# Edits to a minibinder for a Longicatena caecimuris metal-dependent transcriptional regulator

The target was a metal-dependent transcriptional regulator from Longicatena caecimuris.

Target sequence: MANTNANKLSASHIRYLLVLKKLAASDLGVRSVELASELGVSKPSVCNMLCVLAEMKLVDKQPRSIVYLTQAGNQMAEKYSEYYDAVFAILTKYISQNCIAPEAVCSLIAEMTEDSLEELCFSITNKANETKIF

Starting binder: SWTEEDHAEAERVTRIFLRYQKVLVRRIEALEAEIASGRGTEETRRELRETKELLRELIEEVYRGLQQVPVTPKNPKPQRETFEALRENAKVL

This is the structural model for those sequences.
Amino acid sequence: MANTNANKLSASHIRYLLVLKKLAASDLGVRSVELASELGVSKPSVCNMLCVLAEMKLVDKQPRSIVYLTQAGNQMAEKYSEYYDAVFAILTKYISQNCIAPEAVCSLIAEMTEDSLEELCFSITNKANETKIF
Amino acid sequence: SWTEEDHAEAERVTRIFLRYQKVLVRRIEALEAEIASGRGTEETRRELRETKELLRELIEEVYRGLQQVPVTPKNPKPQRETFEALRENAKVL
């Protein structure tokens, strides 16, 4: 039997994965201090969330506070990056991108179903012209 | 003229903006709670003002966009729930 809440990421999970994907430009991993700095949160908060993500098998915690995305974490981060970009593209048609908080976009995504997010991505990819309203 | 796909796209876009407005409403409520508890800073108050202005602008844009949607036999009452959502979101302003 499917467990809908157990399979759904929170806004915070999404935000961490996206920032980890952004910072993981090399094979050297991401230091938790870099993550804390980018997210603007305390080191204890980062430590707690990394434990949660590791329990979900999305990250791999290494000595000296180095963190890697697992293969599953990378796949999830890529998927949610596509969702983020789709929502962002719609919003920026009417809102200056300087007014769009990444946390707000992640909150919006966390409240949408994956089916709705996939439909949104499909619609944007296959639409060449502007929506008739807005 | 409007196709079925045009109506579906407008509905998807409208839903995204309504969801984003609800995120802003919750942010406004959180910022107001910080101020009420005595934890507010000048940054808190500035963010509150900016968030309210953005919400106002988005409500007006969705309202204007809905005025352009044709009423058709297949879509005879397209906007009642949307207008109710806009009015509800506006209560924090």

All structures and binding effects here are model predictions, and experiments might show otherwise.

## 1. Y20K

Y20K was predicted to destabilize the complex severely. In the baseline, Y20 on the binder's first helix lay against the target's L91, A104 and L108. The mutant could not be placed reliably, probably because a charged, flexible lysine suited this nonpolar patch poorly.

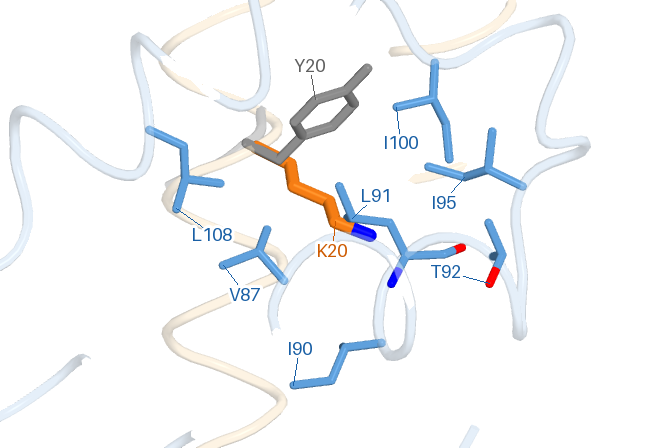
Y20K overlaid on the baseline pose near target L91, I95 and L108, with the old side chain gray, the new one orange and target residues blue. The close-ups each come from a single predicted structure, whose polar contacts are dashed; the description keeps to bonds found in a majority of the models.

## 2. L54F

L54F, on the binder's second helix, was predicted to destabilize the complex. Leucine had touched target I95, and phenylalanine kept that contact while reaching C99. The added contact did not explain the loss, though a rigid ring may have fitted less comfortably.

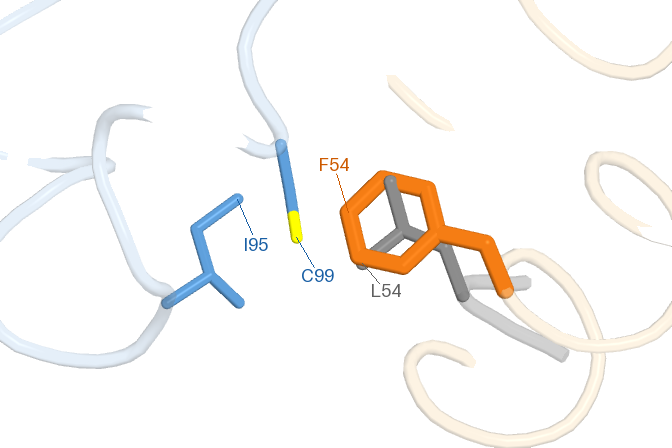
L54F beside target I95 and C99.

## 3. D6L, V23I and V62I

Together, D6L, V23I and V62I were predicted to be strongly destabilizing, and the mutant's position on the target was uncertain. Binder D6 had formed a salt bridge with target K132, while V23 had met target A104, S107 and L108, and V62 had met target F134. Leucine could not replace the salt bridge, but no single edit could be blamed.

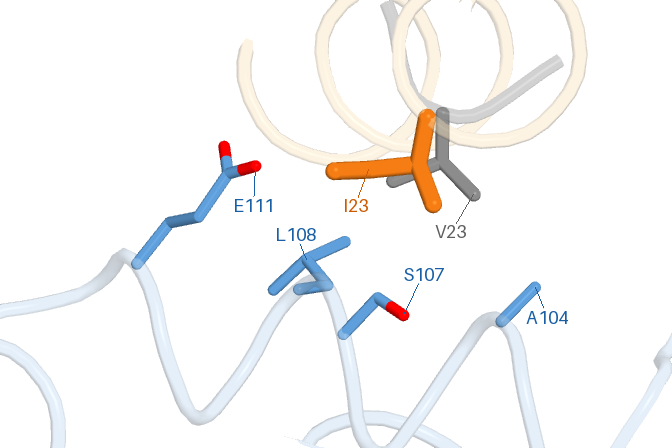
V23I with target A104, S107, L108 and E111.

## 4. R12Y, I16N and R19W

The model predicted a large destabilization for R12Y, I16N and R19W, with no dependable binding arrangement. Binder R12 had only grazed target S123, but I16 had covered target I90, L108 and M112. Binder R19 had leaned on the last two and hydrogen-bonded to the target's E111 backbone. A polar asparagine on nonpolar surface and the loss of that bond were both plausible causes.

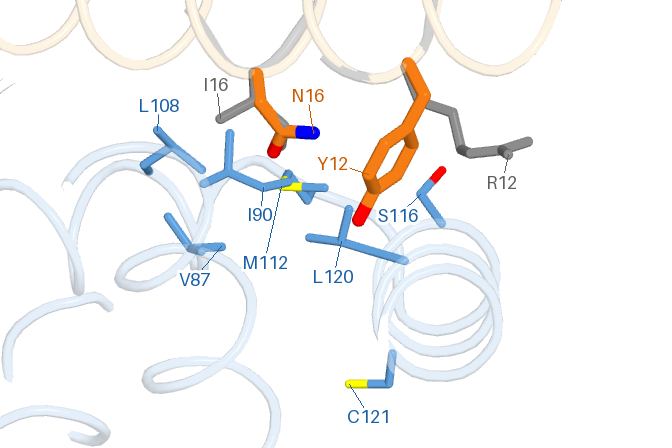
I16N and R12Y overlaid on the baseline pose near target I90, L108, M112 and L120.

## 5. Y20I

Y20I was also predicted to destabilize the complex sharply, again leaving no trustworthy pose. Since both lysine and isoleucine fared badly, nonpolar character alone seemed insufficient. The patch at target L91, A104 and L108 probably needed the reach and flat face of tyrosine.

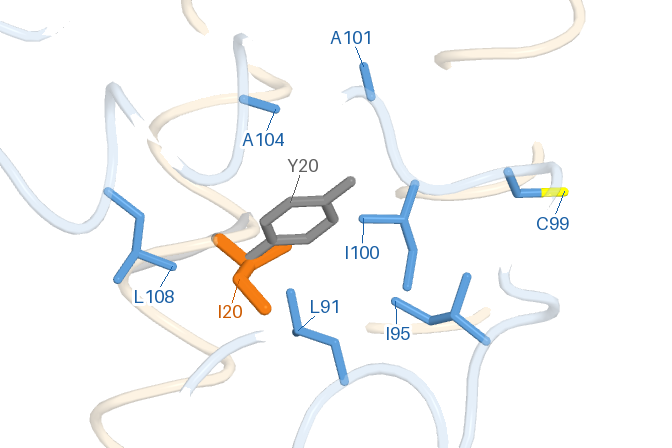
Y20I overlaid on the baseline pose near target L91, A104 and L108.

## 6. V62P

V62P left predicted stability about the same. Proline lost valine's contact with target F134, and the binder shifted. Its S1, W2 and D6 gave up contacts with target K132, while its E9 formed a salt bridge with target K93 and its V13 reached target Y94. These gains may have offset the losses. The baseline was kept.

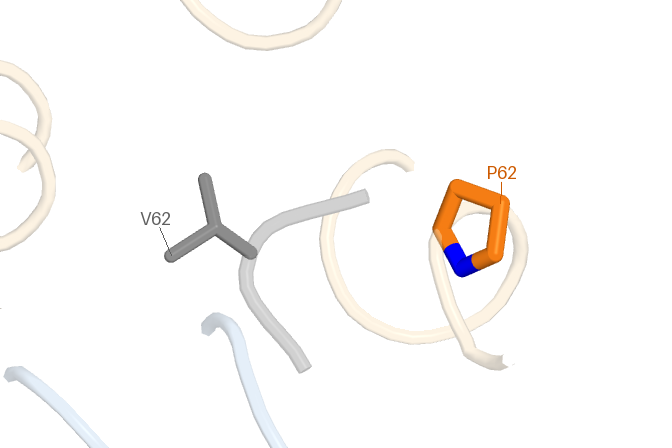
V62P with the old binder overlaid on the new pose and no target residue near enough to draw.

## 7. V23L

V23L was predicted to neither stabilize nor destabilize the complex appreciably, and was not adopted. Leucine met the same target residues as valine: A104, S107 and L108. Nearby, binder I16 and R19 lost touch with target L108, so the extra carbon seemed to rearrange the packing without improving it.

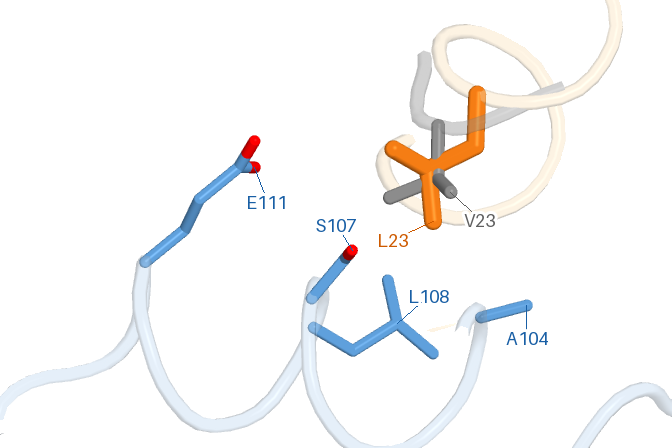
V23L with target A104, S107, L108 and E111.

## 8. A10S, L18I and L54V

The combination of A10S, L18I and L54V was predicted to stabilize the complex and became the baseline. Serine only brushed target I133, where alanine had packed, and position 18 had no lasting target contact before or after. The shorter V54 touched target C99 in place of I95. Elsewhere, binder V13 moved from target F134 to I133, and binder Y20 reached target V105. The gain could not be assigned to one edit.

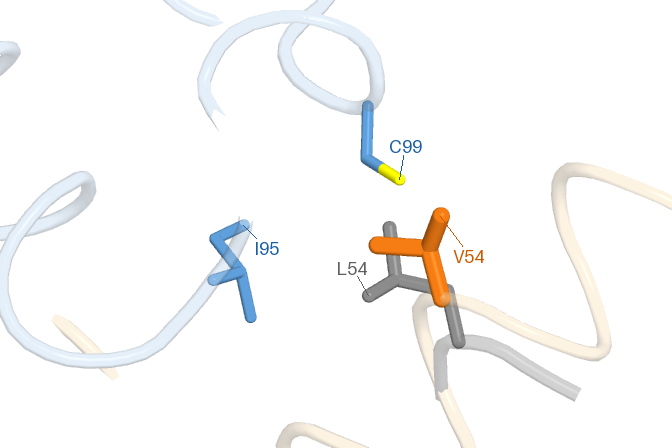
L54V beside target I95 and C99.

## 9. S10F, T14F and E61M

A large predicted destabilization followed S10F, T14F and E61M. Binder F10 and F14 pressed on target I133, F14 also met target F134, and M61 added F134 to the target Y94 contact that glutamate had made. Binder V13 lost target I133. So much added bulk may have crowded this target loop.

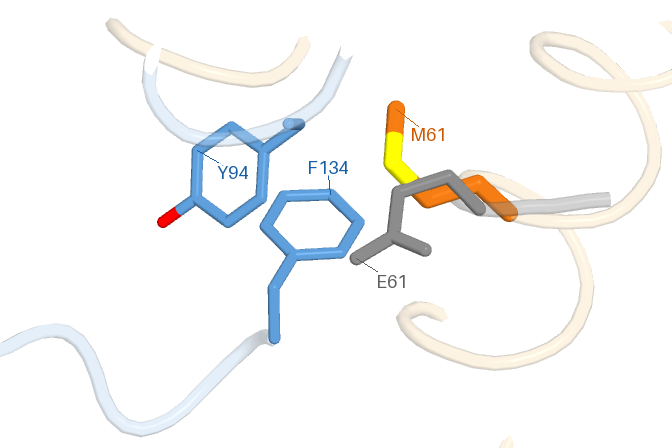
E61M beside target Y94 and F134.

## 10. V23I

Made alone, V23I was predicted to stabilize the complex, and it was carried forward. Isoleucine retained valine's contacts with target A104, S107 and L108 and extended to E111. It kept valine's branching near the backbone while adding a carbon, which may have suited the site better than leucine's shape. The result suggested that V23I had not driven the loss in mutant 3, although the baselines differed.

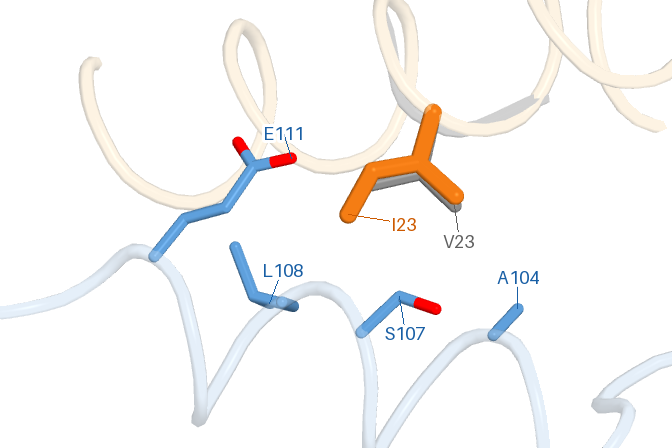
V23I with target A104, S107, L108 and E111.

## 11. F17Y

F17Y was predicted to destabilize the complex. Phenylalanine had sat among target I90, L91, Y94 and F134. Tyrosine lost F134 but kept the others and hydrogen-bonded to the I90 backbone. That bond may not have repaid the cost of fitting a longer, more polar side chain into nonpolar surroundings.

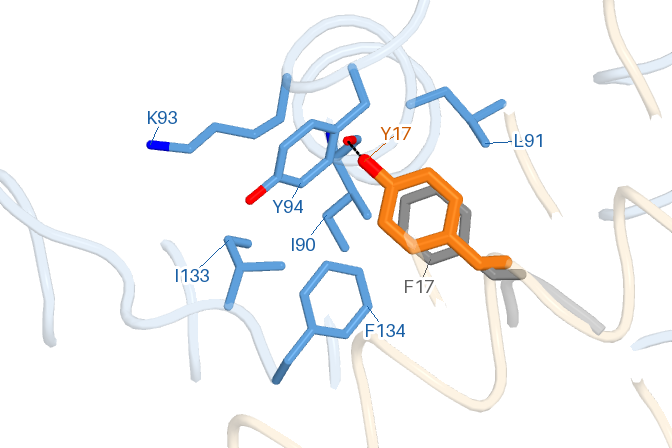
F17Y among target I90, L91, Y94 and F134.

## 12. S10V

The prediction for S10V was a less stable complex. In this baseline, serine hydrogen-bonded to the backbone of target I133. Valine replaced that bond with packing against target T131 and I133, while binder V13 and V62 lost target I133 and F134, respectively. The branched side chain may have nudged the loop away from those partners.

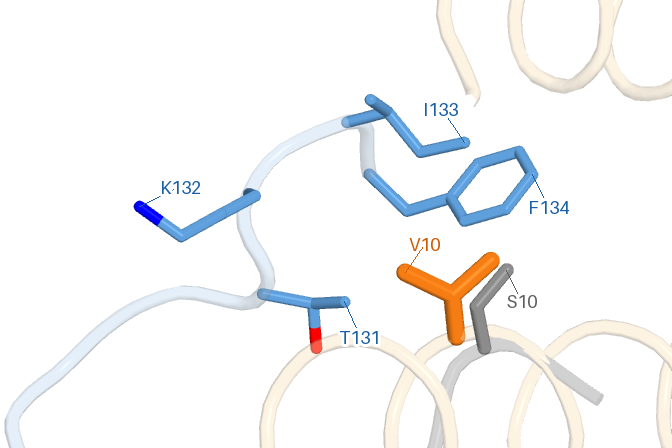
S10V beside target T131, K132, I133 and F134.

## 13. G65V

G65V, in the binder's second helix, was likewise predicted to be destabilizing. Glycine had hardly reached target F134, whereas valine contacted both I133 and F134. Binder S10 and V13 lost their interactions with target I133, suggesting that glycine had left room the loop needed.

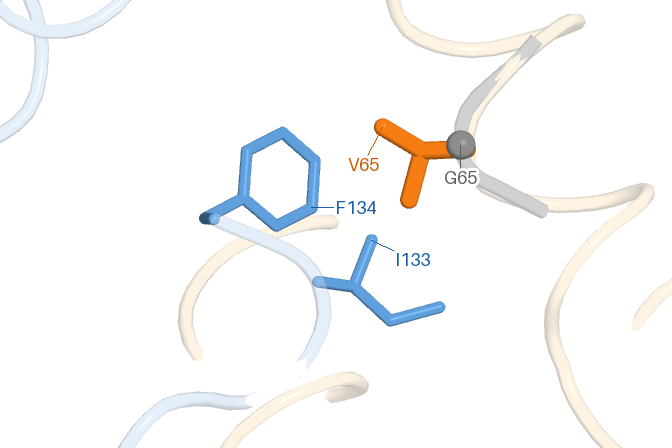
G65V beside target I133 and F134.

## 14. E9I

E9I made little difference to predicted stability and was not kept. Glutamate had formed a salt bridge with target K127 and hydrogen bonds with target S123 and T131, while isoleucine made no persistent contact. Binder R12 took up a bond to target S123, perhaps compensating. Such polar contacts often contribute little because water competes for them.

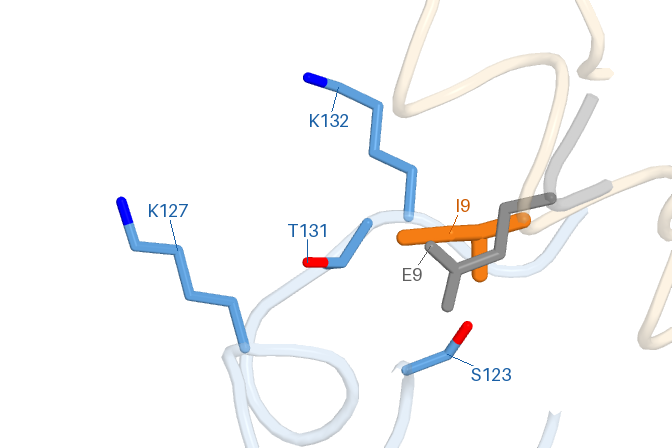
E9I near target S123, K127 and T131.

## 15. F17L

F17L was predicted to stabilize the complex and entered the baseline. Of phenylalanine's target partners, I90, L91, Y94 and F134, leucine kept only Y94, and binder S10 lost its bond to target I133. However, binder R12, V13 and V54 gained target L120, Y94 and I95, respectively. A smaller residue may have let the helices settle better, consistent with the loss predicted for the larger tyrosine.

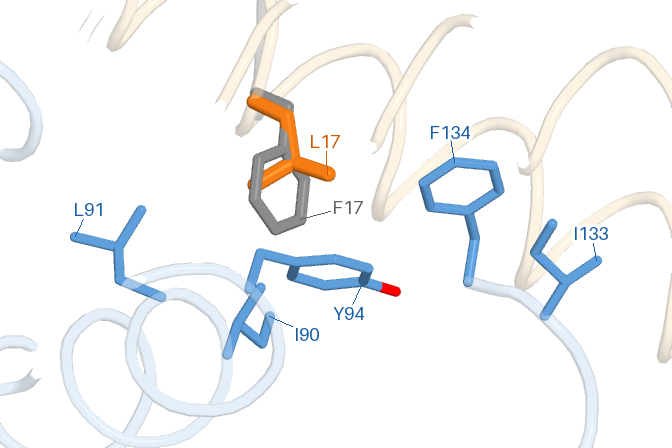
F17L among target I90, L91, Y94 and F134.

## 16. E5D, S10R and V62T

With E5D, S10R and V62T, predicted stability was essentially unchanged, so the baseline stood. Position 5 remained at the fringe of target K127. Arginine hydrogen-bonded to target Y94, where serine had only skimmed target I133 and F134, and threonine lost valine's contact with F134. The edits may have been individually mild or may have cancelled out.

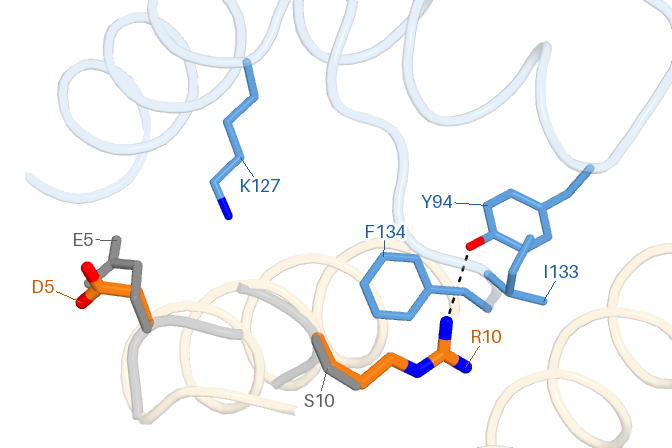
S10R and E5D near target Y94, K127, I133 and F134.

## 17. I23S

I23S was predicted to destabilize the complex. Serine hydrogen-bonded to the backbone of target A104 and L108 and still touched A104, but gave up isoleucine's packing against target S107 and L108. Nonpolar bulk appeared to matter more here than the new bonds.

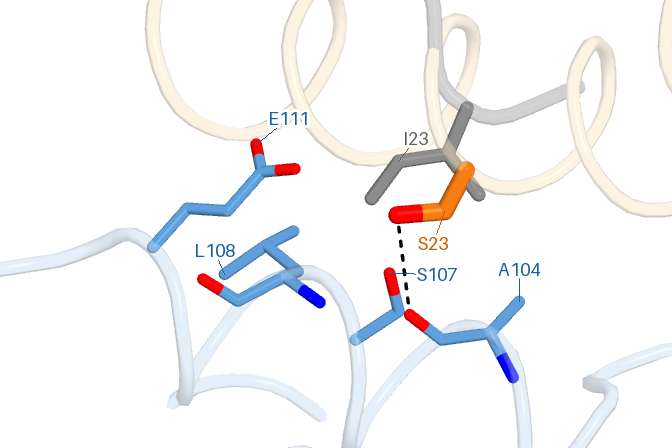
I23S with target A104, S107, L108 and E111.

## The final design and what the target wanted

The best design was mutant 15, carrying A10S, F17L, L18I, V23I and L54V. Its complex was predicted to be far more stable than the starting one, with a confidently modelled interface.

Final binder: SWTEEDHAESERVTRILIRYQKILVRRIEALEAEIASGRGTEETRRELRETKEVLRELIEEVYRGLQQVPVTPKNPKPQRETFEALRENAKVL

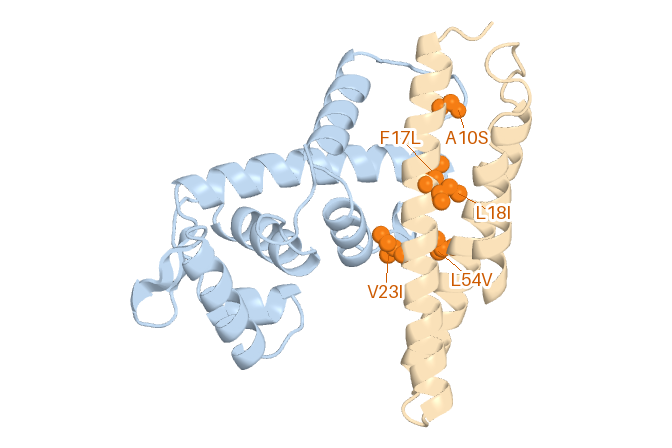
The final complex, with the target pale blue, the binder pale orange and side chains changed from the start as orange spheres.

The predictions favored a largely nonpolar face on the binder's first helix. Tyrosine at 20, against target L91, A104 and L108, tolerated neither replacement tried. Isoleucine was preferred at 23, against target A104, S107 and L108, and leucine beat both aromatic residues at 17, beside target Y94. Binder V13 and I16 completed this face over target I90, Y94, M112 and L120, though neither was tested alone. On the second helix, binder V54 and L58 covered target I95, and aliphatic residues at 54 fared better than phenylalanine.

Around this core, binder D6 and R26 formed salt bridges with target K132 and E111, but their individual value was not established. Binder E9 and V62 could each be replaced with little predicted effect.

The predictions argued against a small polar residue at 23, a hydroxyl-bearing ring at 17, and added nonpolar bulk at 10 or 65 beside the target's I133 and F134. Overall they favored side chains sized to their sites, since added contacts often came with a less stable modelled complex.